Mutating a minibinder against a Rhodobacterales nucleotidyltransferase

The target is a nucleotidyltransferase from Rhodobacterales: MSKTPPIGSIVPLVGAAPELSYPGLSPQLLARVKQLWSAAGLDFDSTWRGGLRSLPGFRAVPRVEASASSTDVDLIFLFDQCVIWVRAFHEATNAGKARESSGLSPAQWHGLAAISARLTEQLAALRLLALTDLPMPAMQIARSITEDVDMALVLLIRPKLAQRFAECRTVDEASDFWRRHIAGGRAFRSISERLYSVGIDHSADTAYAKWRKSVLTTLGAAVHSNALKTSVSTRQQGDVLLNGDSLHFAAFRIHELCAFAQLIEPDLIDVLQGAYRSDSTAEATARTLGALAGPLSGILVNQIASLSAPPAASQQAAKPH

The starting binder is: SEIQEIIERIRAMKDSEYALRLFFYLMMLLINAKFLGITPEEAEEIKELADEVWESYQRRRRR

In silico complex, binder last:
Amino acid sequence: MSKTPPIGSIVPLVGAAPELSYPGLSPQLLARVKQLWSAAGLDFDSTWRGGLRSLPGFRAVPRVEASASSTDVDLIFLFDQCVIWVRAFHEATNAGKARESSGLSPAQWHGLAAISARLTEQLAALRLLALTDLPMPAMQIARSITEDVDMALVLLIRPKLAQRFAECRTVDEASDFWRRHIAGGRAFRSISERLYSVGIDHSADTAYAKWRKSVLTTLGAAVHSNALKTSVSTRQQGDVLLNGDSLHFAAFRIHELCAFAQLIEPDLIDVLQGAYRSDSTAEATARTLGALAGPLSGILVNQIASLSAPPAASQQAAKPH
Amino acid sequence: SEIQEIIERIRAMKDSEYALRLFFYLMMLLINAKFLGITPEEAEEIKELADEVWESYQRRRRR
């Protein structure tokens, strides 16, 4: 199946080095990320282009314009790697659905493929809006991304609920499903309970739960019409979230999906790779983005350490202890 | 250790203009703690620092 975009020849900077696509990108960050990709056996340039080239938002903003600082460029670069991972995850779940792979129920394959397809479009839209200075709509998309991440995790936890999700045939049925099983903190309760069973406490009184509630309240204010000073487009008014903040929040949510999914289902990577262990496994792995979901998830995790000493942020701290 | 160096660098910068980014970075460390070999003691320290950074961010956004 072709990865070319349906709206013609929208191709990200084909053949362009990351330095050309991300002016001001930290050389240390780029070197570290390339090292991680190489250690995973991946061709950085071809995989990068393959992951992003079909997205309309990437074509519309082919270069990341320096808006404030080099740290913004670094984080946008890392956000784009989250997009590549989500695309890999979508292709893997779609392959598992199509091949009727084991490890997940048919409804789980279907639901995860559907949600990851939505996430792919939402991330592309978010990128376009954030990078063209439209922060209010960007925050609305970031809220939607949060809900889709929660849904994906719930579908992974609950095969019977995934079956009900797959049986929804109308908008009314989908809305009723959401209200009965997802809304009102139900999704997060399911997620936190499963994580607790594997040793991760994100219950309501934890720091994680408190900040999650605070951020979601802020995003809710951006979605609902009101007269409050909640505009994220003006920095002089001290708005809670700025343009770049929606990208940081969305990147965090994709990391959350990647990390929590693996904690919920320890065999997840093997299950996803199972869709590609057929007769042409070696060639499929080398050429299909979906076959790289496992290696890319490891890169996502390990690149966190690459942010440990961003040069611009470290230099502002002045003194070592 | 590498995690302790990260924690100390972020602590020194908690009142910076990058507070929100530091907050999300700390949260990314926490959600990946098992995969990064972060100890329970380090995780608690990261949680405390994330609270401080979040409060600093909230104070700055009111200016």

However plausible they seem, all the structures and binding effects described here are computed predictions, not measurements.

1. Q: Where does valine in place of the binder's Ile31 belong: stronger binder, weaker binder, or no change?
A: A much stronger binder, by prediction, and this mutant becomes the parent sequence. Like isoleucine, valine nestles against the target's Tyr208, Phe252, His255, Glu256 and Phe260. The binder shifts, and its Arg9 gains a hydrogen bond to the backbone of target Ser308. A smaller hydrophobic side chain may let the helix settle better among the aromatic rings.

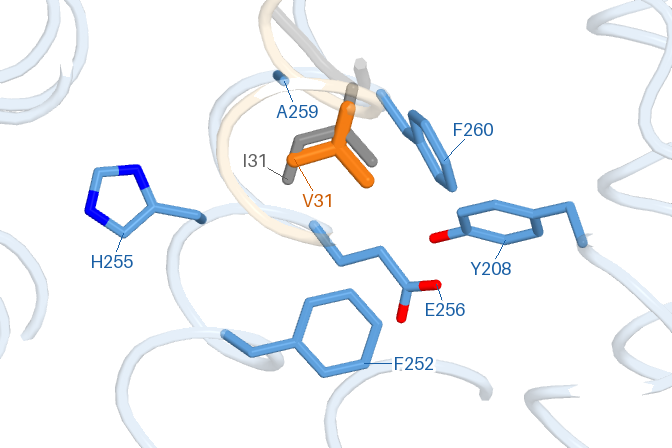
Valine (orange) in place of binder Ile31 (gray), with target Tyr208, Phe252, His255, Glu256 and Phe260 in blue. The close-ups each come from a single predicted structure, whose polar contacts are dashed; the text counts only contacts that most of the models share.

2. Q: Would a mutant with glutamate in place of Ile10, arginine in place of Lys34 and leucine in place of Arg61 bind more weakly than the parent sequence, or more strongly?
A: Much more weakly, the prediction says. Glu10 loses a slight contact with target Pro310, Arg34 turns from target Leu263 to Val198 and Ile200, and Leu61 gives up most of arginine's packing against target Thr218 and Val240. The binder moves, and no single mutation can be blamed.

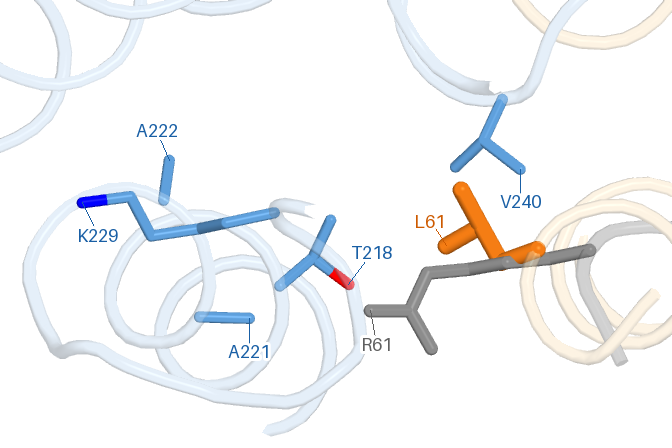
Leucine in place of binder Arg61, with target Thr218, Ala221, Ala222, Lys229 and Val240.

3. Q: What does glutamate in place of the binder's Phe35 do to target engagement?
A: Much weaker engagement is expected. The ring lies against the target's Ala259, Gln262, Leu263 and Val301, whereas glutamate only grazes Val301 and Asn302 as the binder shifts. This largely nonpolar patch probably offers a charge little in return for shedding water.

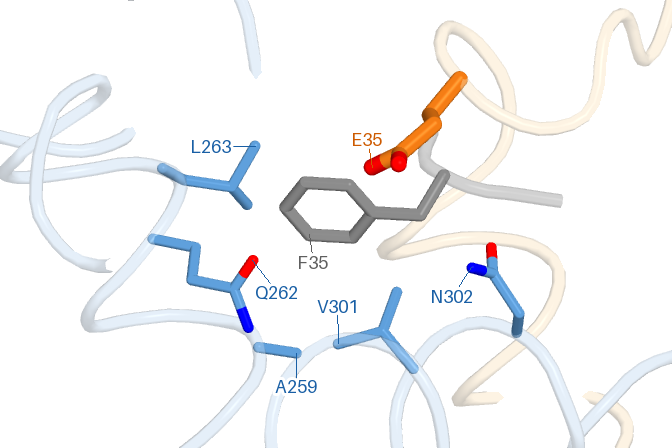
Glutamate in place of binder Phe35, with target Ala259, Gln262, Leu263, Val301 and Asn302.

4. Q: How would you classify valine in place of the binder's Asn32: stronger, weaker, or unchanged?
A: Much weaker, as modelled. Valine keeps the contact with target Val301 and adds Ile304, but cannot make asparagine's hydrogen bond to target His255. That bond seems to be worth more than extra hydrophobic contact.

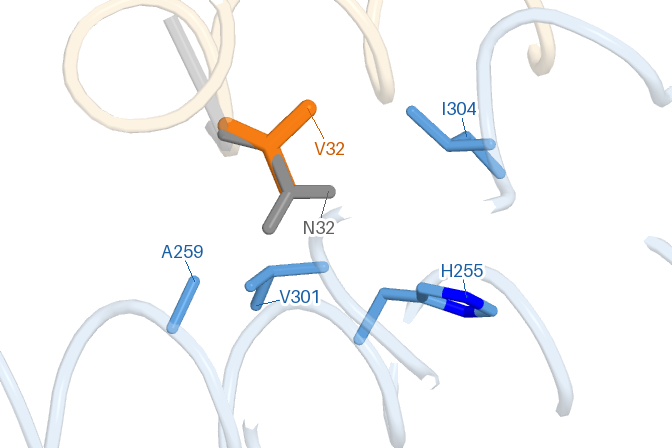
Valine in place of binder Asn32, with target His255, Ala259, Val301 and Ile304.

5. Q: With proline in place of Arg9, alanine in place of Phe24 and asparagine in place of Arg60, is the binder weaker or stronger?
A: Far weaker, by prediction, with no reliable placement on the target. In the parent sequence, the arginines hydrogen-bond to the target backbone at Ser308 and Gly238, and Phe24 sits among target Val215, His248, Phe249 and Phe252. The lost ring, the lost bonds or a proline within the first helix could each be responsible.

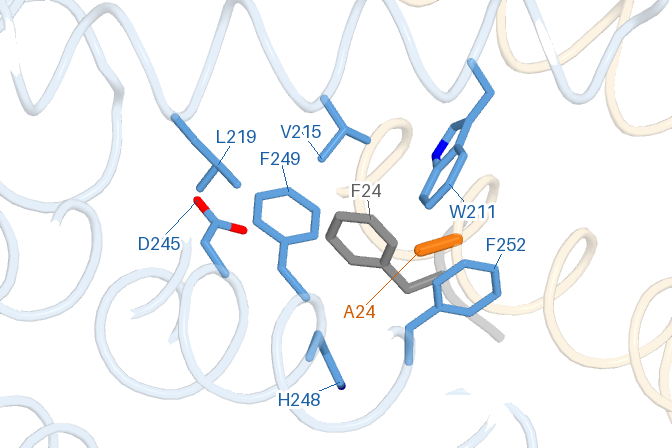
Alanine in place of binder Phe24, with target Val215, His248, Phe249 and Phe252.

6. Q: What happens to engagement when the binder has histidine in place of Tyr25, phenylalanine in place of Tyr57 and leucine in place of Arg61?
A: Stronger engagement is predicted, and all three mutations join Val31 in the parent sequence. His25 keeps tyrosine's hydrogen bond to the backbone of target Ile304 and adds another to target His248. Phe57 still rests on target Val240, while Leu61 only brushes the surface. The new bond is an appealing explanation, but its effect is not isolated. Leu61 also appears in mutant 2, so one mutation can accompany opposite outcomes.

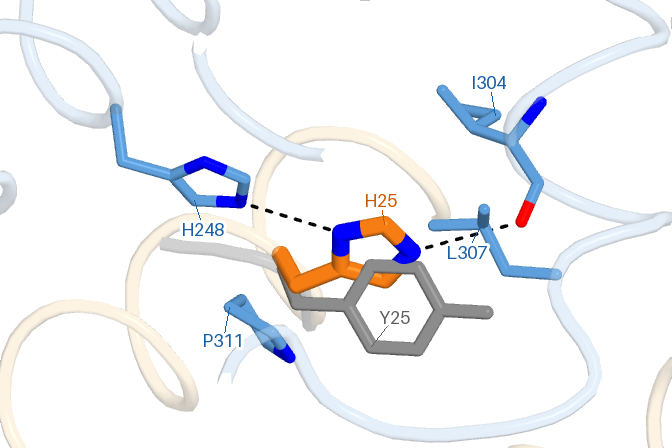
Histidine in place of binder Tyr25, with target His248, Ile304, Leu307 and Pro311.

7. Q: Which bin takes a binder with histidine in place of Tyr18, phenylalanine in place of Met28 and glutamate in place of Leu36: stronger, weaker, or no change?
A: Much weaker, as computed, and no convincing complex emerges. In the parent sequence, Tyr18 touches target Leu242, Met28 fits among target His248, Ala251, Phe252, His255 and Ile304, and Leu36 covers target Val301 and Ile304. A rigid ring may crowd methionine's pocket, and a charge may suit leucine's site poorly, but the effects cannot be separated.

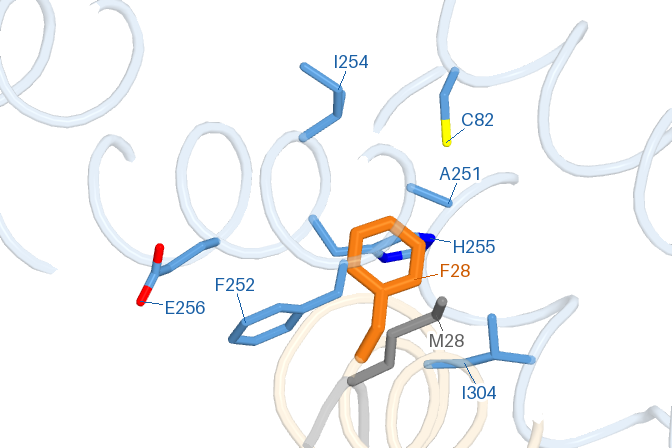
Phenylalanine in place of binder Met28, overlaid on the parent's pose, with target Ala251, Phe252, His255 and Ile304.

8. Q: Would tyrosine in place of Arg21, tyrosine in place of Lys47 and leucine in place of Ala50 weaken the binder or strengthen it?
A: They are expected to weaken it. Tyr21 still meets target Leu75 and His248, but lacks arginine's salt bridge to target Asp245 and hydrogen bond to the Ser70 backbone. Tyr47 leaves target Trp211 for Ala207 and Tyr208, while Leu50 stays on Trp211. The lost polar bonds are a plausible cause, though any of the mutations may contribute.

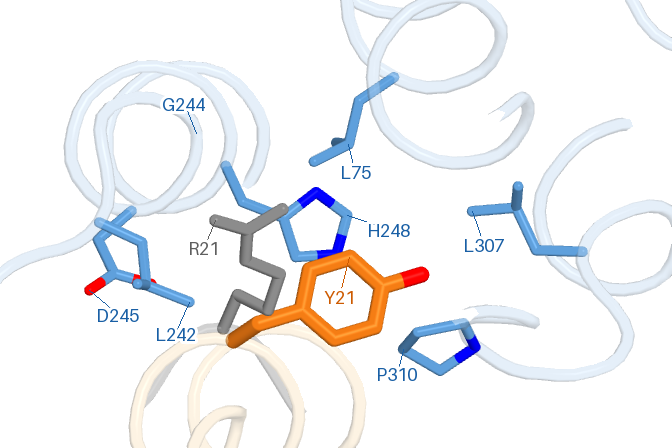
Tyrosine in place of binder Arg21, with target Leu75, Asp245, His248 and Pro310.

9. Q: What consequence for engagement do you expect from arginine in place of the binder's Glu17?
A: Essentially no change is predicted, and the parent sequence stays. Either side chain in this loop only skims target Leu242, which may be why reversing the charge matters so little.

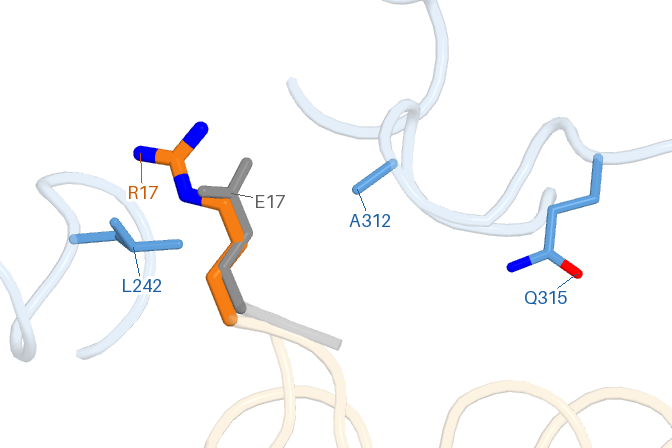
Arginine in place of binder Glu17, with target Leu242, Ala312 and Gln315.

10. Q: Stronger binder, weaker binder, or no change: which describes proline in place of the binder's Leu36?
A: A far weaker binder, by prediction, whose position on the target is uncertain. Leucine lies against target Val301 and Ile304. Proline offers less hydrophobic reach and lacks the backbone hydrogen a helix uses, so both packing and helix shape may suffer.

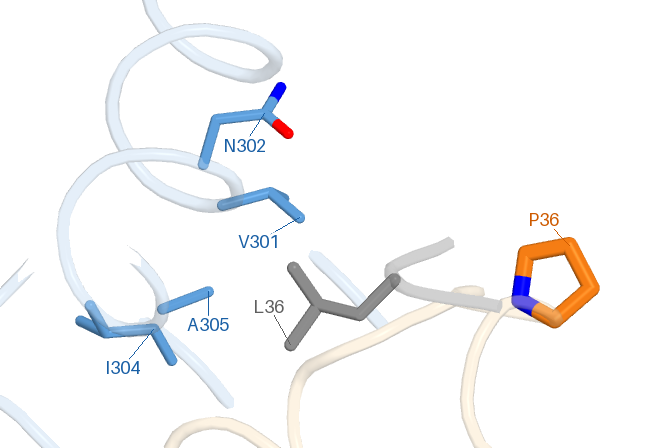
Proline in place of binder Leu36, overlaid on the parent's pose, with target Val301, Asn302, Ile304 and Ala305.

11. Q: Would a mutant with alanine in place of Lys34 bind more weakly than the parent sequence, or more strongly?
A: Probably neither; the predictions are roughly equal, and lysine stays. Alanine loses most of the contact with target Leu263, suggesting that this contact contributes little.

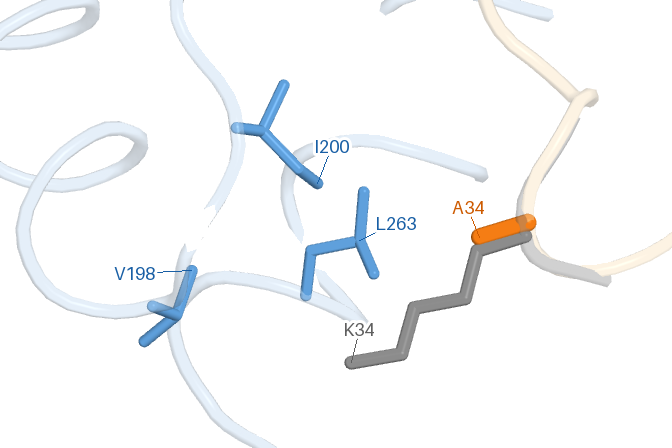
Alanine in place of binder Lys34, with target Val198, Ile200 and Leu263.

12. Q: How does engagement respond to tyrosine in place of the binder's Lys34?
A: Modelled engagement is much weaker. Tyrosine loses target Leu263 and finds no lasting partner, and the binder moves. Since alanine is tolerated, the trouble is more likely the added bulky ring than the missing lysine.

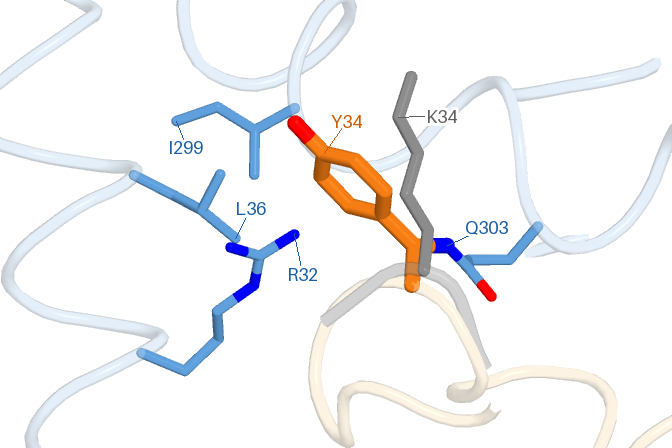
Tyrosine in place of binder Lys34, with the parent overlaid on the new pose beside target Arg32, Leu36, Ile299 and Gln303.

13. Q: Where would you sort a binder with threonine in place of Ile3, arginine in place of Ile6 and asparagine in place of Leu29: stronger, weaker, or unchanged?
A: Much weaker, as computed, with no dependable binding arrangement. In the parent sequence, Ile3 grazes target Ala305, Ile6 leans on target Leu307 and Leu29 on target Ile304. Making them all polar may spoil this hydrophobic patch or the binder's own fold, and each mutation's share is unknown.

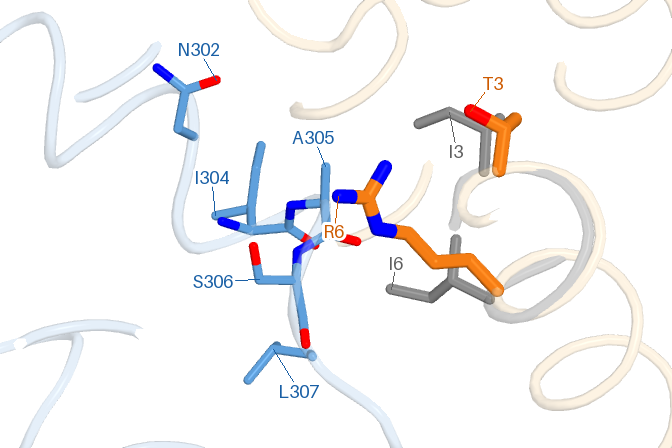
Arginine in place of binder Ile6 and threonine in place of Ile3, overlaid on the parent's pose, with target Ile304, Ala305 and Leu307.

14. Q: Does lysine in place of Phe23 make the binder weaker or stronger?
A: Far weaker, the prediction suggests, and the mutant cannot be placed with confidence. Phenylalanine presses against target Trp211 and Val215, a nonpolar surface that probably suits a flat ring much better than a flexible, charged chain.

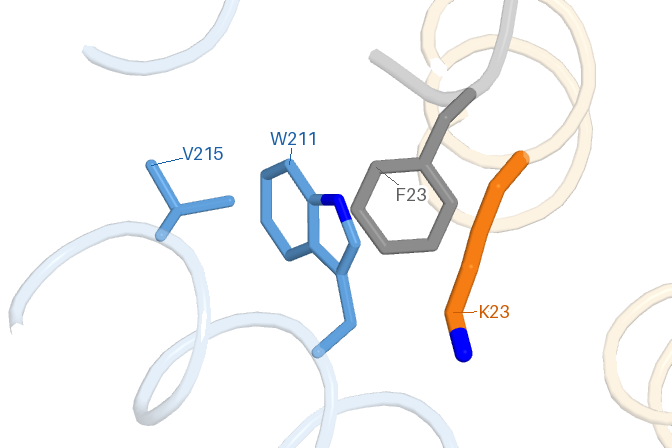
Lysine in place of binder Phe23, with target Trp211 and Val215.

15. Q: What follows for engagement from methionine in place of the binder's Leu30?
A: Computed engagement is about the same, so leucine stays. Leucine rests on target Trp211, while methionine only lightly meets Trp211 and Tyr208. Close packing here appears to be dispensable.

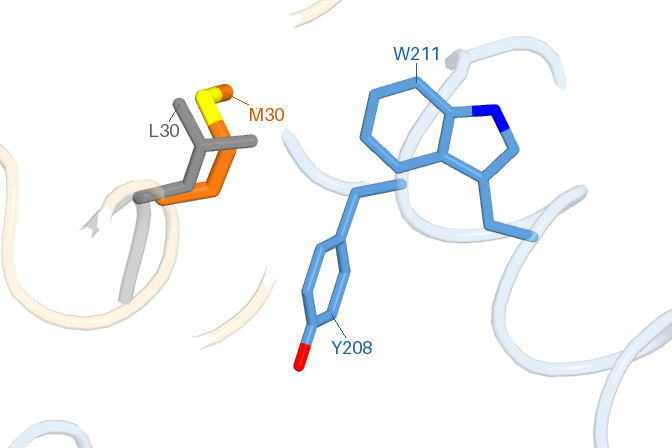
Methionine in place of binder Leu30, with target Tyr208 and Trp211.

16. Q: Is a binder with glutamate in place of Tyr18, asparagine in place of Arg21 and glutamate in place of Gln58 stronger, weaker, or unchanged?
A: Much weaker, by prediction, with no trustworthy pose. In the parent sequence, Tyr18 contacts target Leu242, Arg21 pairs with target Asp245, and Gln58 skims target Ser214 and Thr218. As in mutant 8, losing Arg21 accompanies a decline, but neither mutant tests that loss alone.

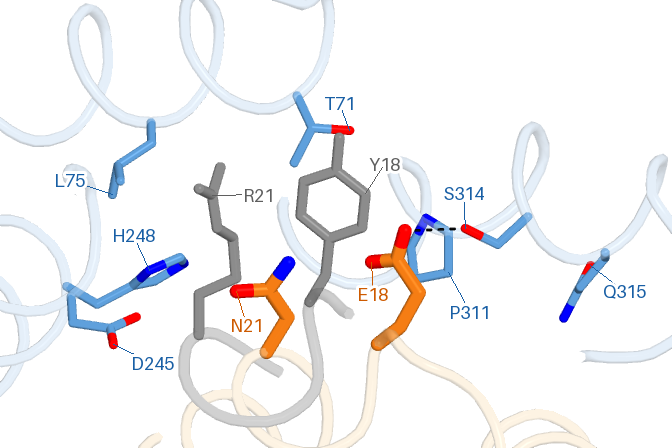
Asparagine in place of binder Arg21 and glutamate in place of Tyr18, with target Thr71, Leu75, Asp245 and His248.

The best design is mutant 6, which carries His25, Val31, Phe57 and Leu61 and is predicted to bind far better than the starting binder: SEIQEIIERIRAMKDSEYALRLFFHLMMLLVNAKFLGITPEEAEEIKELADEVWESFQRRLRR

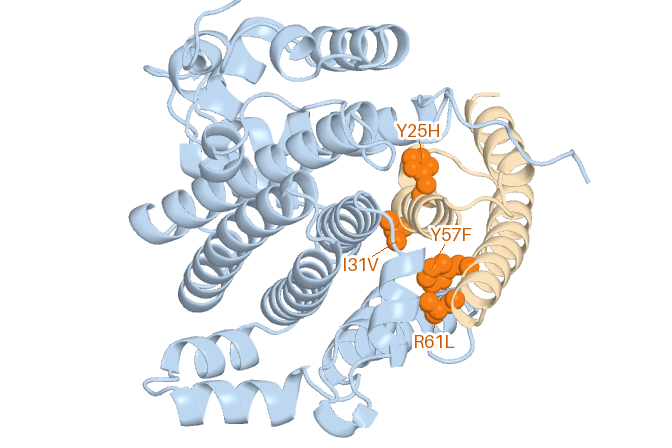
The whole final complex, with the target pale blue, the binder pale orange and the side chains that differ from the start as orange spheres.

What does this target want from a binder? The predictions favor a largely hydrophobic second helix, with aromatic rings at binder position 23, against target Trp211 and Val215, and at position 35, against target Ala259 and Leu263. They prefer valine to isoleucine at 31, and leucine to proline at 36. Binder Phe24 and Met28 fill the space around target Phe252, and binder Ile6 and Leu29 cover target Leu307 and Ile304, although these positions are tested only in combination.

The favored designs also give the target's polar groups a partner. Binder Asn32 bonds to target His255, binder Arg21 to target Asp245, and binder His25 to target His248 and the Ile304 backbone, with only Asn32 supported by a single mutation.

The binder tolerates arginine at 17, methionine at 30 and alanine at 34, without predicted gain. The predictions argue against a charge replacing the rings at 23 or 35, a bulky ring at 34, proline within the contacting helices, and trading the hydrogen bond at 32 for hydrophobic contact.